Side-chain changes in a minibinder against a TusA family sulfurtransferase

The target was a TusA family sulfurtransferase from Alphaproteobacteria, or possibly one domain of it: METLDVRGLKCPLPVLKANKALRGMAPGAELLVLATDPAAEKDFPAFAEETGHGLVSLAKEDEVLRVVLRRREG

The starting design was an 80-residue minibinder: QSAAQRMQALERRPVFRKQMREIDALKRDIRRAGLSQSHWLLRVIQNFIDYAVNHPLSDKELENHGEEVIKEIQRLHNAF

Structure prediction before any mutation:
């Protein structure tokens, strides 16, 4: 599983960089994203819904949001 | 200070005005190209604007943040 570390980056850079990483991945592959921007908790679910990428999990631990996204088909 | 007043103040800043001209050109290109993710890209632009409205950024901080956001959107657009 590929990991994208966007801790310290501010809205909307985390989802922009996640989109770029997912575009380079095979369909069905999973990406772990690490984010600290408070907006990321709402931004990643919206991103997944709007782009069609899967939201596998979203959990916050020690002020770090851990998002697992699944590259959409197509 | 209301969100509307913060937006008016932001719109007067020369750094932001330059960024908005670049963003407006990008929005035109995104819409003309008919990209399947065009509404997500337009939402990302609005999220940048909302961030700048709600956070006191120096001219340097606003310039740096906005330059990176615009560049990333341009790269997505140019990849098509």
């Amino acid at each position: 599983m590929e990991t994208l570390d966007v801790r310290g980056l501010k809205c909307p850079l985390p989802v922009l960089k996640a989109n770029k990483a997912l575009r380079g991945m095979a369909p069905g592959a999973e990406l772990l994203v690490l984010a600290t921007d408070p907006a990321a908790e709402k931004d990643f679910p919206a991103f997944a819904e709007e782009t069609g990428h899967g939201l596998v999990s979203l959990a916050k631990e020690d002020e770090v949001l851990r998002v697992v996204l699944r590259r959409r088909e197509g | 200070q209301s969100a509307a007043q913060r937006m008016q103040a932001l719109e007067r800043r020369p750094v932001f005005r330059k960024q908005m001209r670049e963003i407006d050109a990008l929005k035109r290109d995104i819409r003309r190209a008919g990209l399947s993710q065009s509404h997500w890209l337009l939402r990302v632009i609005q999220n940048f604007i909302d961030y700048a409205v709600n956070h006191p950024l120096s001219d340097k901080e606003l310039e740096n943040h906005g330059e990176e956001v615009i560049k990333e959107i341009q790269r997505l657009h140019n990849a098509f």

The site on the target was largely helical. P12, L13, V15, L16 and F47 formed a nonpolar patch, bordered by basic K10, K17, K20 and R23, polar N19 and T51, and acidic E50. The binder faced it with its third and fourth helices and nearby loops. All structures and effects described here came from computational prediction, and none was measured. Each round altered the working design, meaning the best variant so far, and was judged against it.

Round 1 introduced R75D, and the complex was predicted to be far more stable. On the binder's fourth helix, R75 had held a positive charge near target K20, whereas aspartate formed a salt bridge with that lysine. Binder E72 also paired with K20, and binder L76 settled against target L16 and N19. Turning repulsion into attraction probably accounted for the gain, and R75D was carried forward.

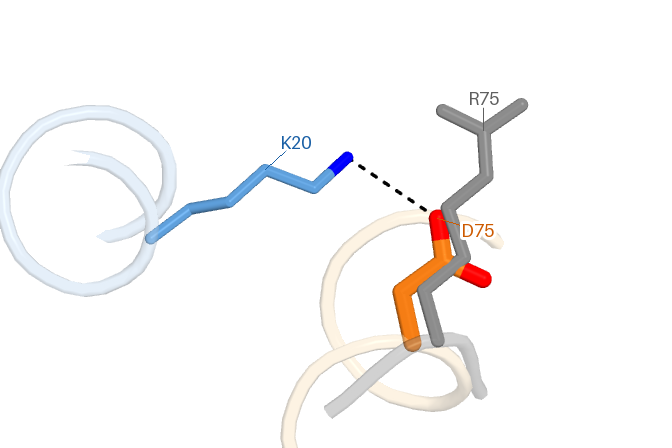
R75D beside target K20, with the old side chain in gray, the new one in orange and the target in blue. In every panel, a dashed line is a polar contact in that particular model; a bond that most other predictions lack is treated as absent in the text.

For H65Q, in round 2, the computed verdict was an impaired binder. H65, on the fourth helix, had rested against target K10 and L13 and hydrogen-bonded to the backbone of C11. Glutamine still touched L13 and bonded to the K10 and C11 backbone, but no longer packed against K10. Binder Q37 also lost target N19, and binder L76 lost target L16. The flat ring may have offered a fit that hydrogen bonding could not replace.

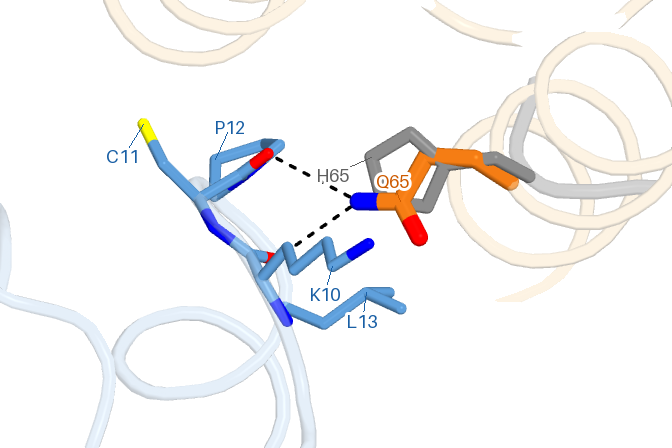
H65Q with target K10, C11, P12 and L13.

In round 3, R43P/D75F made for a far worse binder in the prediction. Proline in the third helix gave up the salt bridge from R43 to target E50, while phenylalanine lay against target K20 without pairing with its charge. Binder W40 lost contact with E50, and binder Q37 with target N19. Proline also tends to distort helices, but the damage could not be apportioned between the changes.

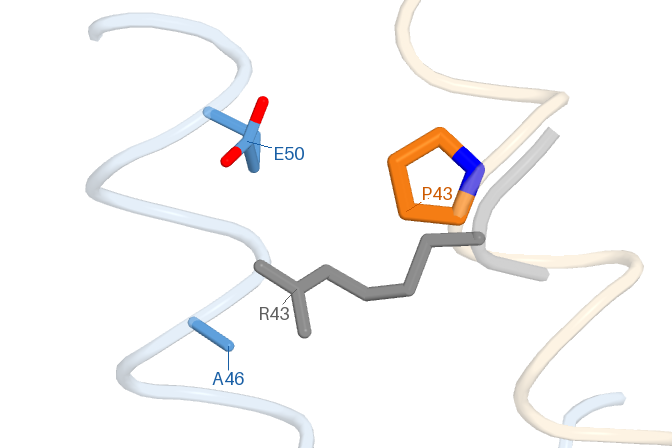
R43P with target A46 and E50.

With L76R, in round 4, the complex was expected to be much less stable. This fourth-helix leucine had nestled among target L16, N19, K20 and R23, its backbone hydrogen-bonded to R23. The variant could not be placed reliably on the target, so its contacts were unknown. A long, positive side chain would plausibly be unwelcome between K20 and R23.

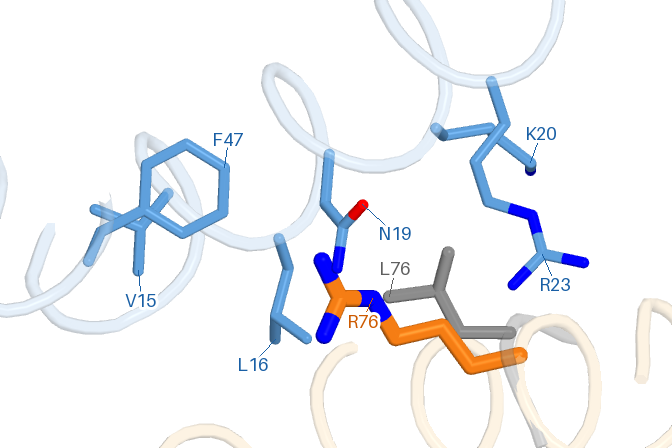
L76R laid onto the earlier design's pose, with target L16, N19, K20 and R23 among the residues drawn.

The R43K variant of round 5 was modelled as a roughly equivalent binder and was not retained. Lysine kept the positive charge but only grazed target E50, suggesting that the arginine's salt bridge there contributed little.

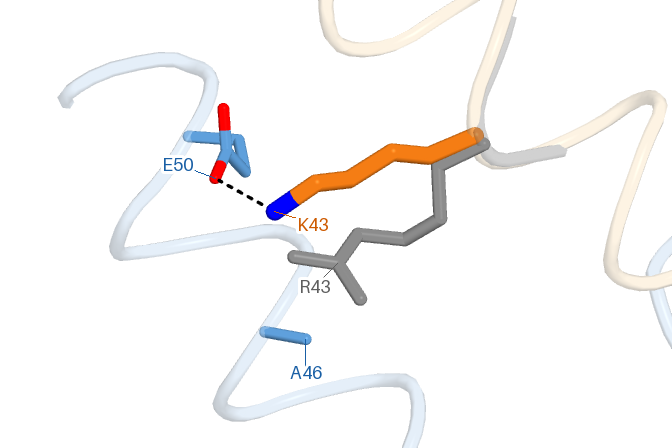
R43K with target A46 and E50.

Round 6 combined E67D/F80E and gave a better predicted binder. Position 67, on the fourth helix, had no persistent contact with the target in either form. At the binder's C-terminus, F80 had leaned on target R23, and glutamate formed a salt bridge with it instead, while binder Q37 lost its hydrogen bond to target N19. The new charge pair was the likelier cause, although neither change was tested alone. Both entered the working design.

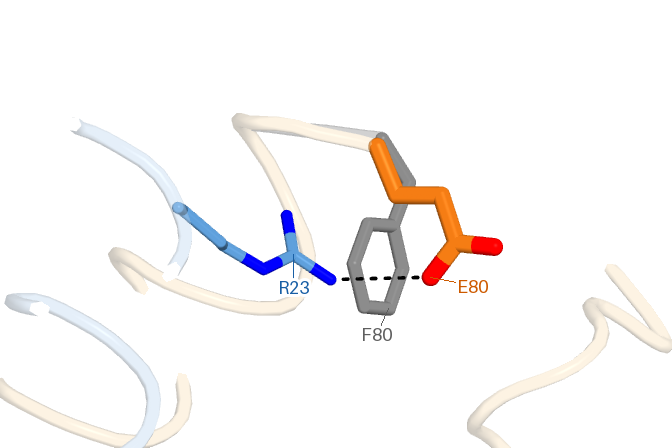
F80E with target R23.

When the binder acquired E72R in round 7, the predicted stability of the complex fell sharply. From the fourth helix, E72 had touched target L16 and formed salt bridges with K17 and K20. No dependable arrangement emerged for the variant, presumably because arginine brought bulk and positive charge up against those lysines.

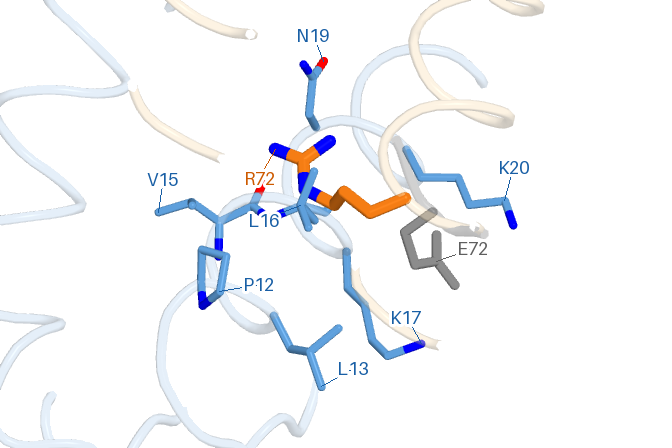
E72R laid onto the earlier design's pose, with target residues including L16, K17 and K20.

In round 8, R43H/L76Q was rated about equal in predicted binding and was set aside. Histidine replaced the salt bridge to target E50 with a hydrogen bond. Glutamine stayed against target K20 and exchanged the leucine's other contacts for hydrogen bonds to N19 and the backbone of L16. Binder Y51 gained contact with target C11, while the links from binder Q37, E72 and D75 to target R23, K17 and K20, respectively, were lost. The gains may have offset the losses.

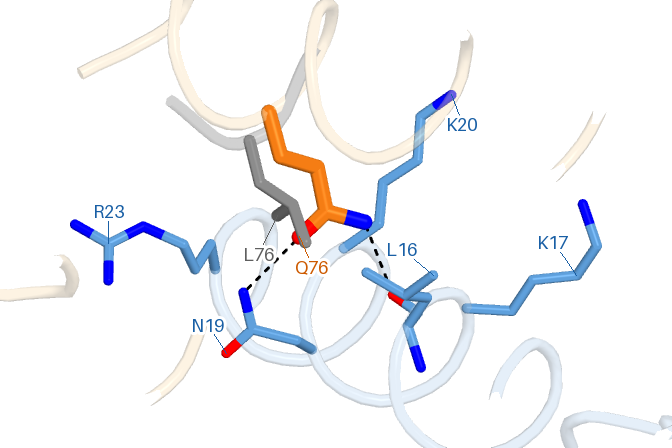
L76Q with target L16, K17, N19, K20 and R23.

I73V, in round 9, left predicted binding essentially unchanged. Either side chain reached target L16 from the fourth helix, so the extra carbon of isoleucine appeared to matter little. The working design kept I73.

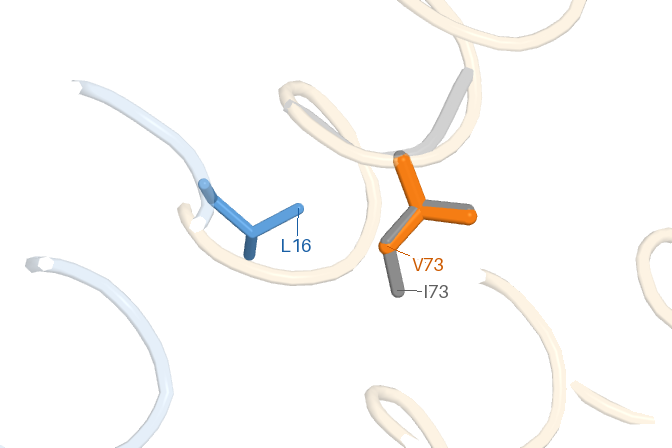
I73V with target L16.

Round 10 brought H65F/V69F, and the modelled complex was far less stable. Binder H65 had bonded to the backbone of target C11, and V69, a helical turn away, had fitted against target P12 and L13. The variant's position on the target was uncertain. Phenylalanine cannot make the histidine's hydrogen bond, and the larger rings may have crowded this area, but their separate effects were unresolved.

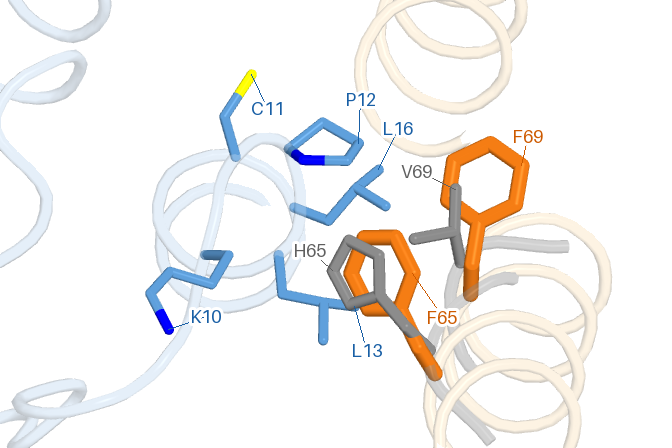
H65F/V69F with target K10, C11, P12, L13 and L16.

For Q37L/V44I, in round 11, the prediction was a severely impaired binder. Q37, in a binder loop, had hydrogen-bonded to target R23, whereas leucine found no lasting partner. On the third helix, isoleucine met target P12 and L16 as valine had. Binder L76, however, lost its packing with target L16 and N19 and its backbone bond to R23. The larger branched residue at 44 might have shifted the helices, although Q37L could also have been responsible.

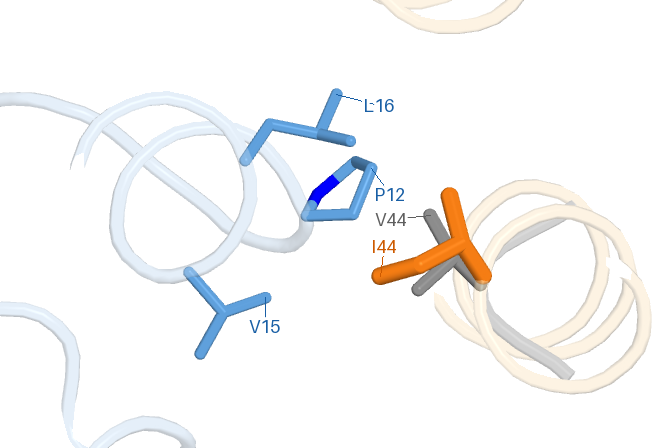
V44I with target P12, V15 and L16.

In round 12, Q37W/L76W made for a much poorer predicted binder. W37 lost the hydrogen bond to target R23. W76 kept its contacts with R23 but abandoned target L16, N19 and K20, and binder W40 also parted from N19. Tryptophan was perhaps too large for the leucine's niche, though the pairing left the cause open.

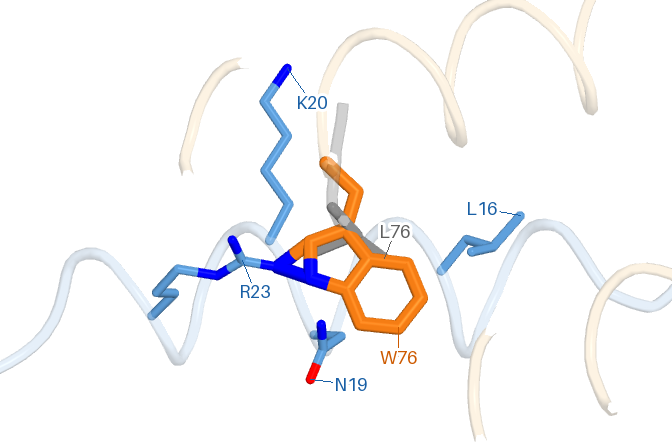
L76W with target L16, N19, K20 and R23.

With W40R, in round 13, the complex was computed to be far less stable. This third-helix tryptophan had spread across target V15, L16, N19, F47, E50 and T51, whereas arginine merely brushed E50 and T51. Binder R43 ceased to pack against E50, and binder E80 lost its salt bridge to target R23. A flexible, charged chain apparently could not replace the broad aromatic surface, even with an acid nearby.

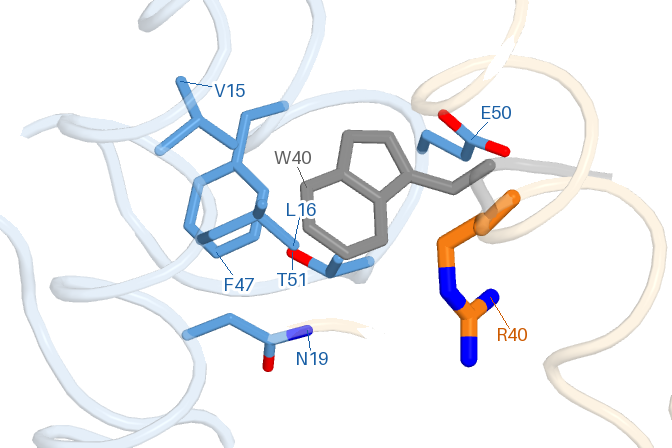
W40R with target V15, L16, N19, F47, E50 and T51.

The Q37R variant of round 14 was predicted to be a weaker binder. The glutamine's hydrogen bond to target R23 gave way to a close approach between positive charges, which made repulsion the likely explanation.

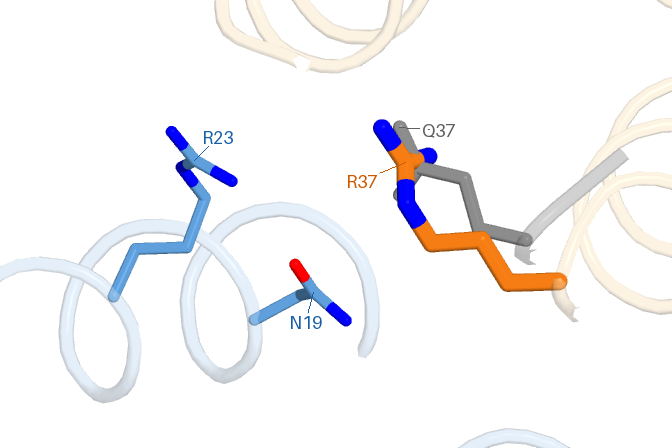
Q37R with target N19 and R23.

In round 15, V44Q yielded a better binder in the prediction. Glutamine lay against target P12 and L16, just as valine had. Binder W40 gained a hydrogen bond to target E50, binder D75 added packing against target K20, and binder R43 stopped packing against E50. The contacts at position 44 did not themselves explain the gain, though a side chain unbranched near the backbone may have let its neighbours settle. V44Q joined the working design.

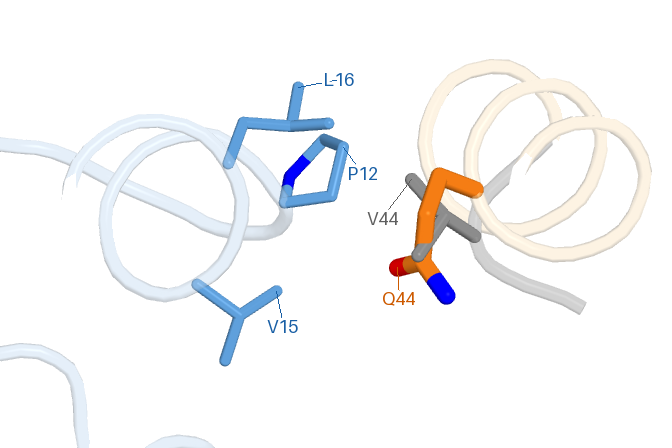
V44Q with target P12, V15 and L16.

After E72G, in round 16, the complex was expected to be about as stable as before, and the change was not kept. Glycine gave up the glutamate's packing against target L16 and K17 and its salt bridges to K17 and K20. Those contacts thus seemed dispensable, implying that E72R had suffered mainly from what arginine introduced.

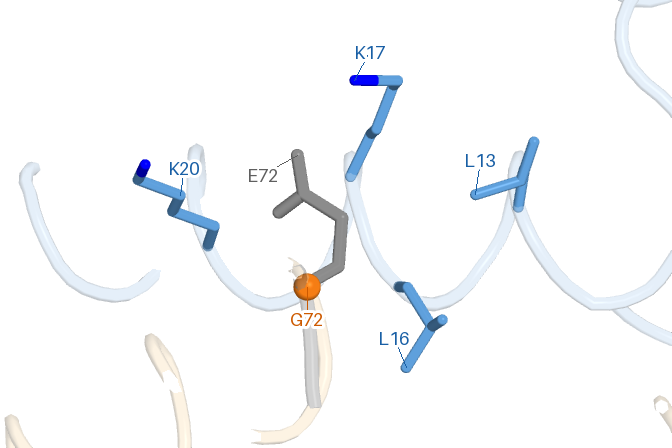
E72G with target L13, L16, K17 and K20.

For Q37M, in round 17, the computed verdict was a comparable binder, and Q37 stayed. Methionine replaced hydrogen bonds to target N19 and R23 with packing along R23, which may have compensated for them.

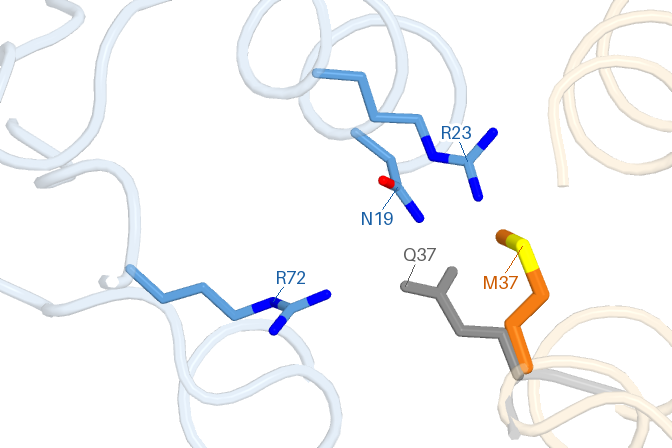
Q37M with target N19, R23 and R72.

The best design overall carried V44Q/E67D/R75D/F80E, had a confidently modelled interface and was predicted to bind far better than the start: QSAAQRMQALERRPVFRKQMREIDALKRDIRRAGLSQSHWLLRQIQNFIDYAVNHPLSDKELENHGDEVIKEIQDLHNAE

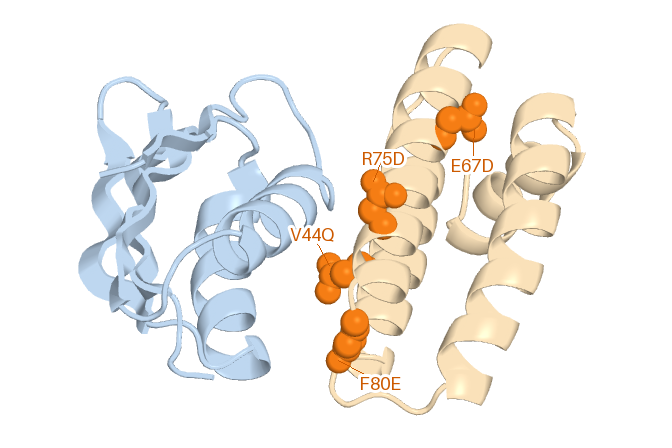
The whole final complex, with the target in pale blue, the binder in pale orange and the side chains that differ from the start as orange spheres.

Taken together, the predictions favored a closely fitted centre with acidic residues along the target's basic edge. At the centre, they preferred the broad ring of binder W40 over target V15, L16 and F47, and histidine at binder position 65 beside target K10 and C11. Binder F48, V69 and I73 covered target P12, L13 and L16, with valine serving equally at 73, and glutamine did better than valine at 44. Position 76 suited a medium-sized, uncharged residue, either leucine or, at least alongside R43H, glutamine. At the edge, the predictions favored aspartate at 75 facing target K20 and, less certainly, glutamate at 80 facing target R23, whereas the salt bridges of binder R43 and E72 could be lost at little cost.

The clearest thing to avoid was positive charge near target K17, K20 and R23, since arginine was disfavored at binder positions 37, 72, 75 and 76. Variants with new aromatic residues along the fourth helix, proline at 43 or the Q37L/V44I pair also fared poorly in the predictions, although that evidence came only from combined changes.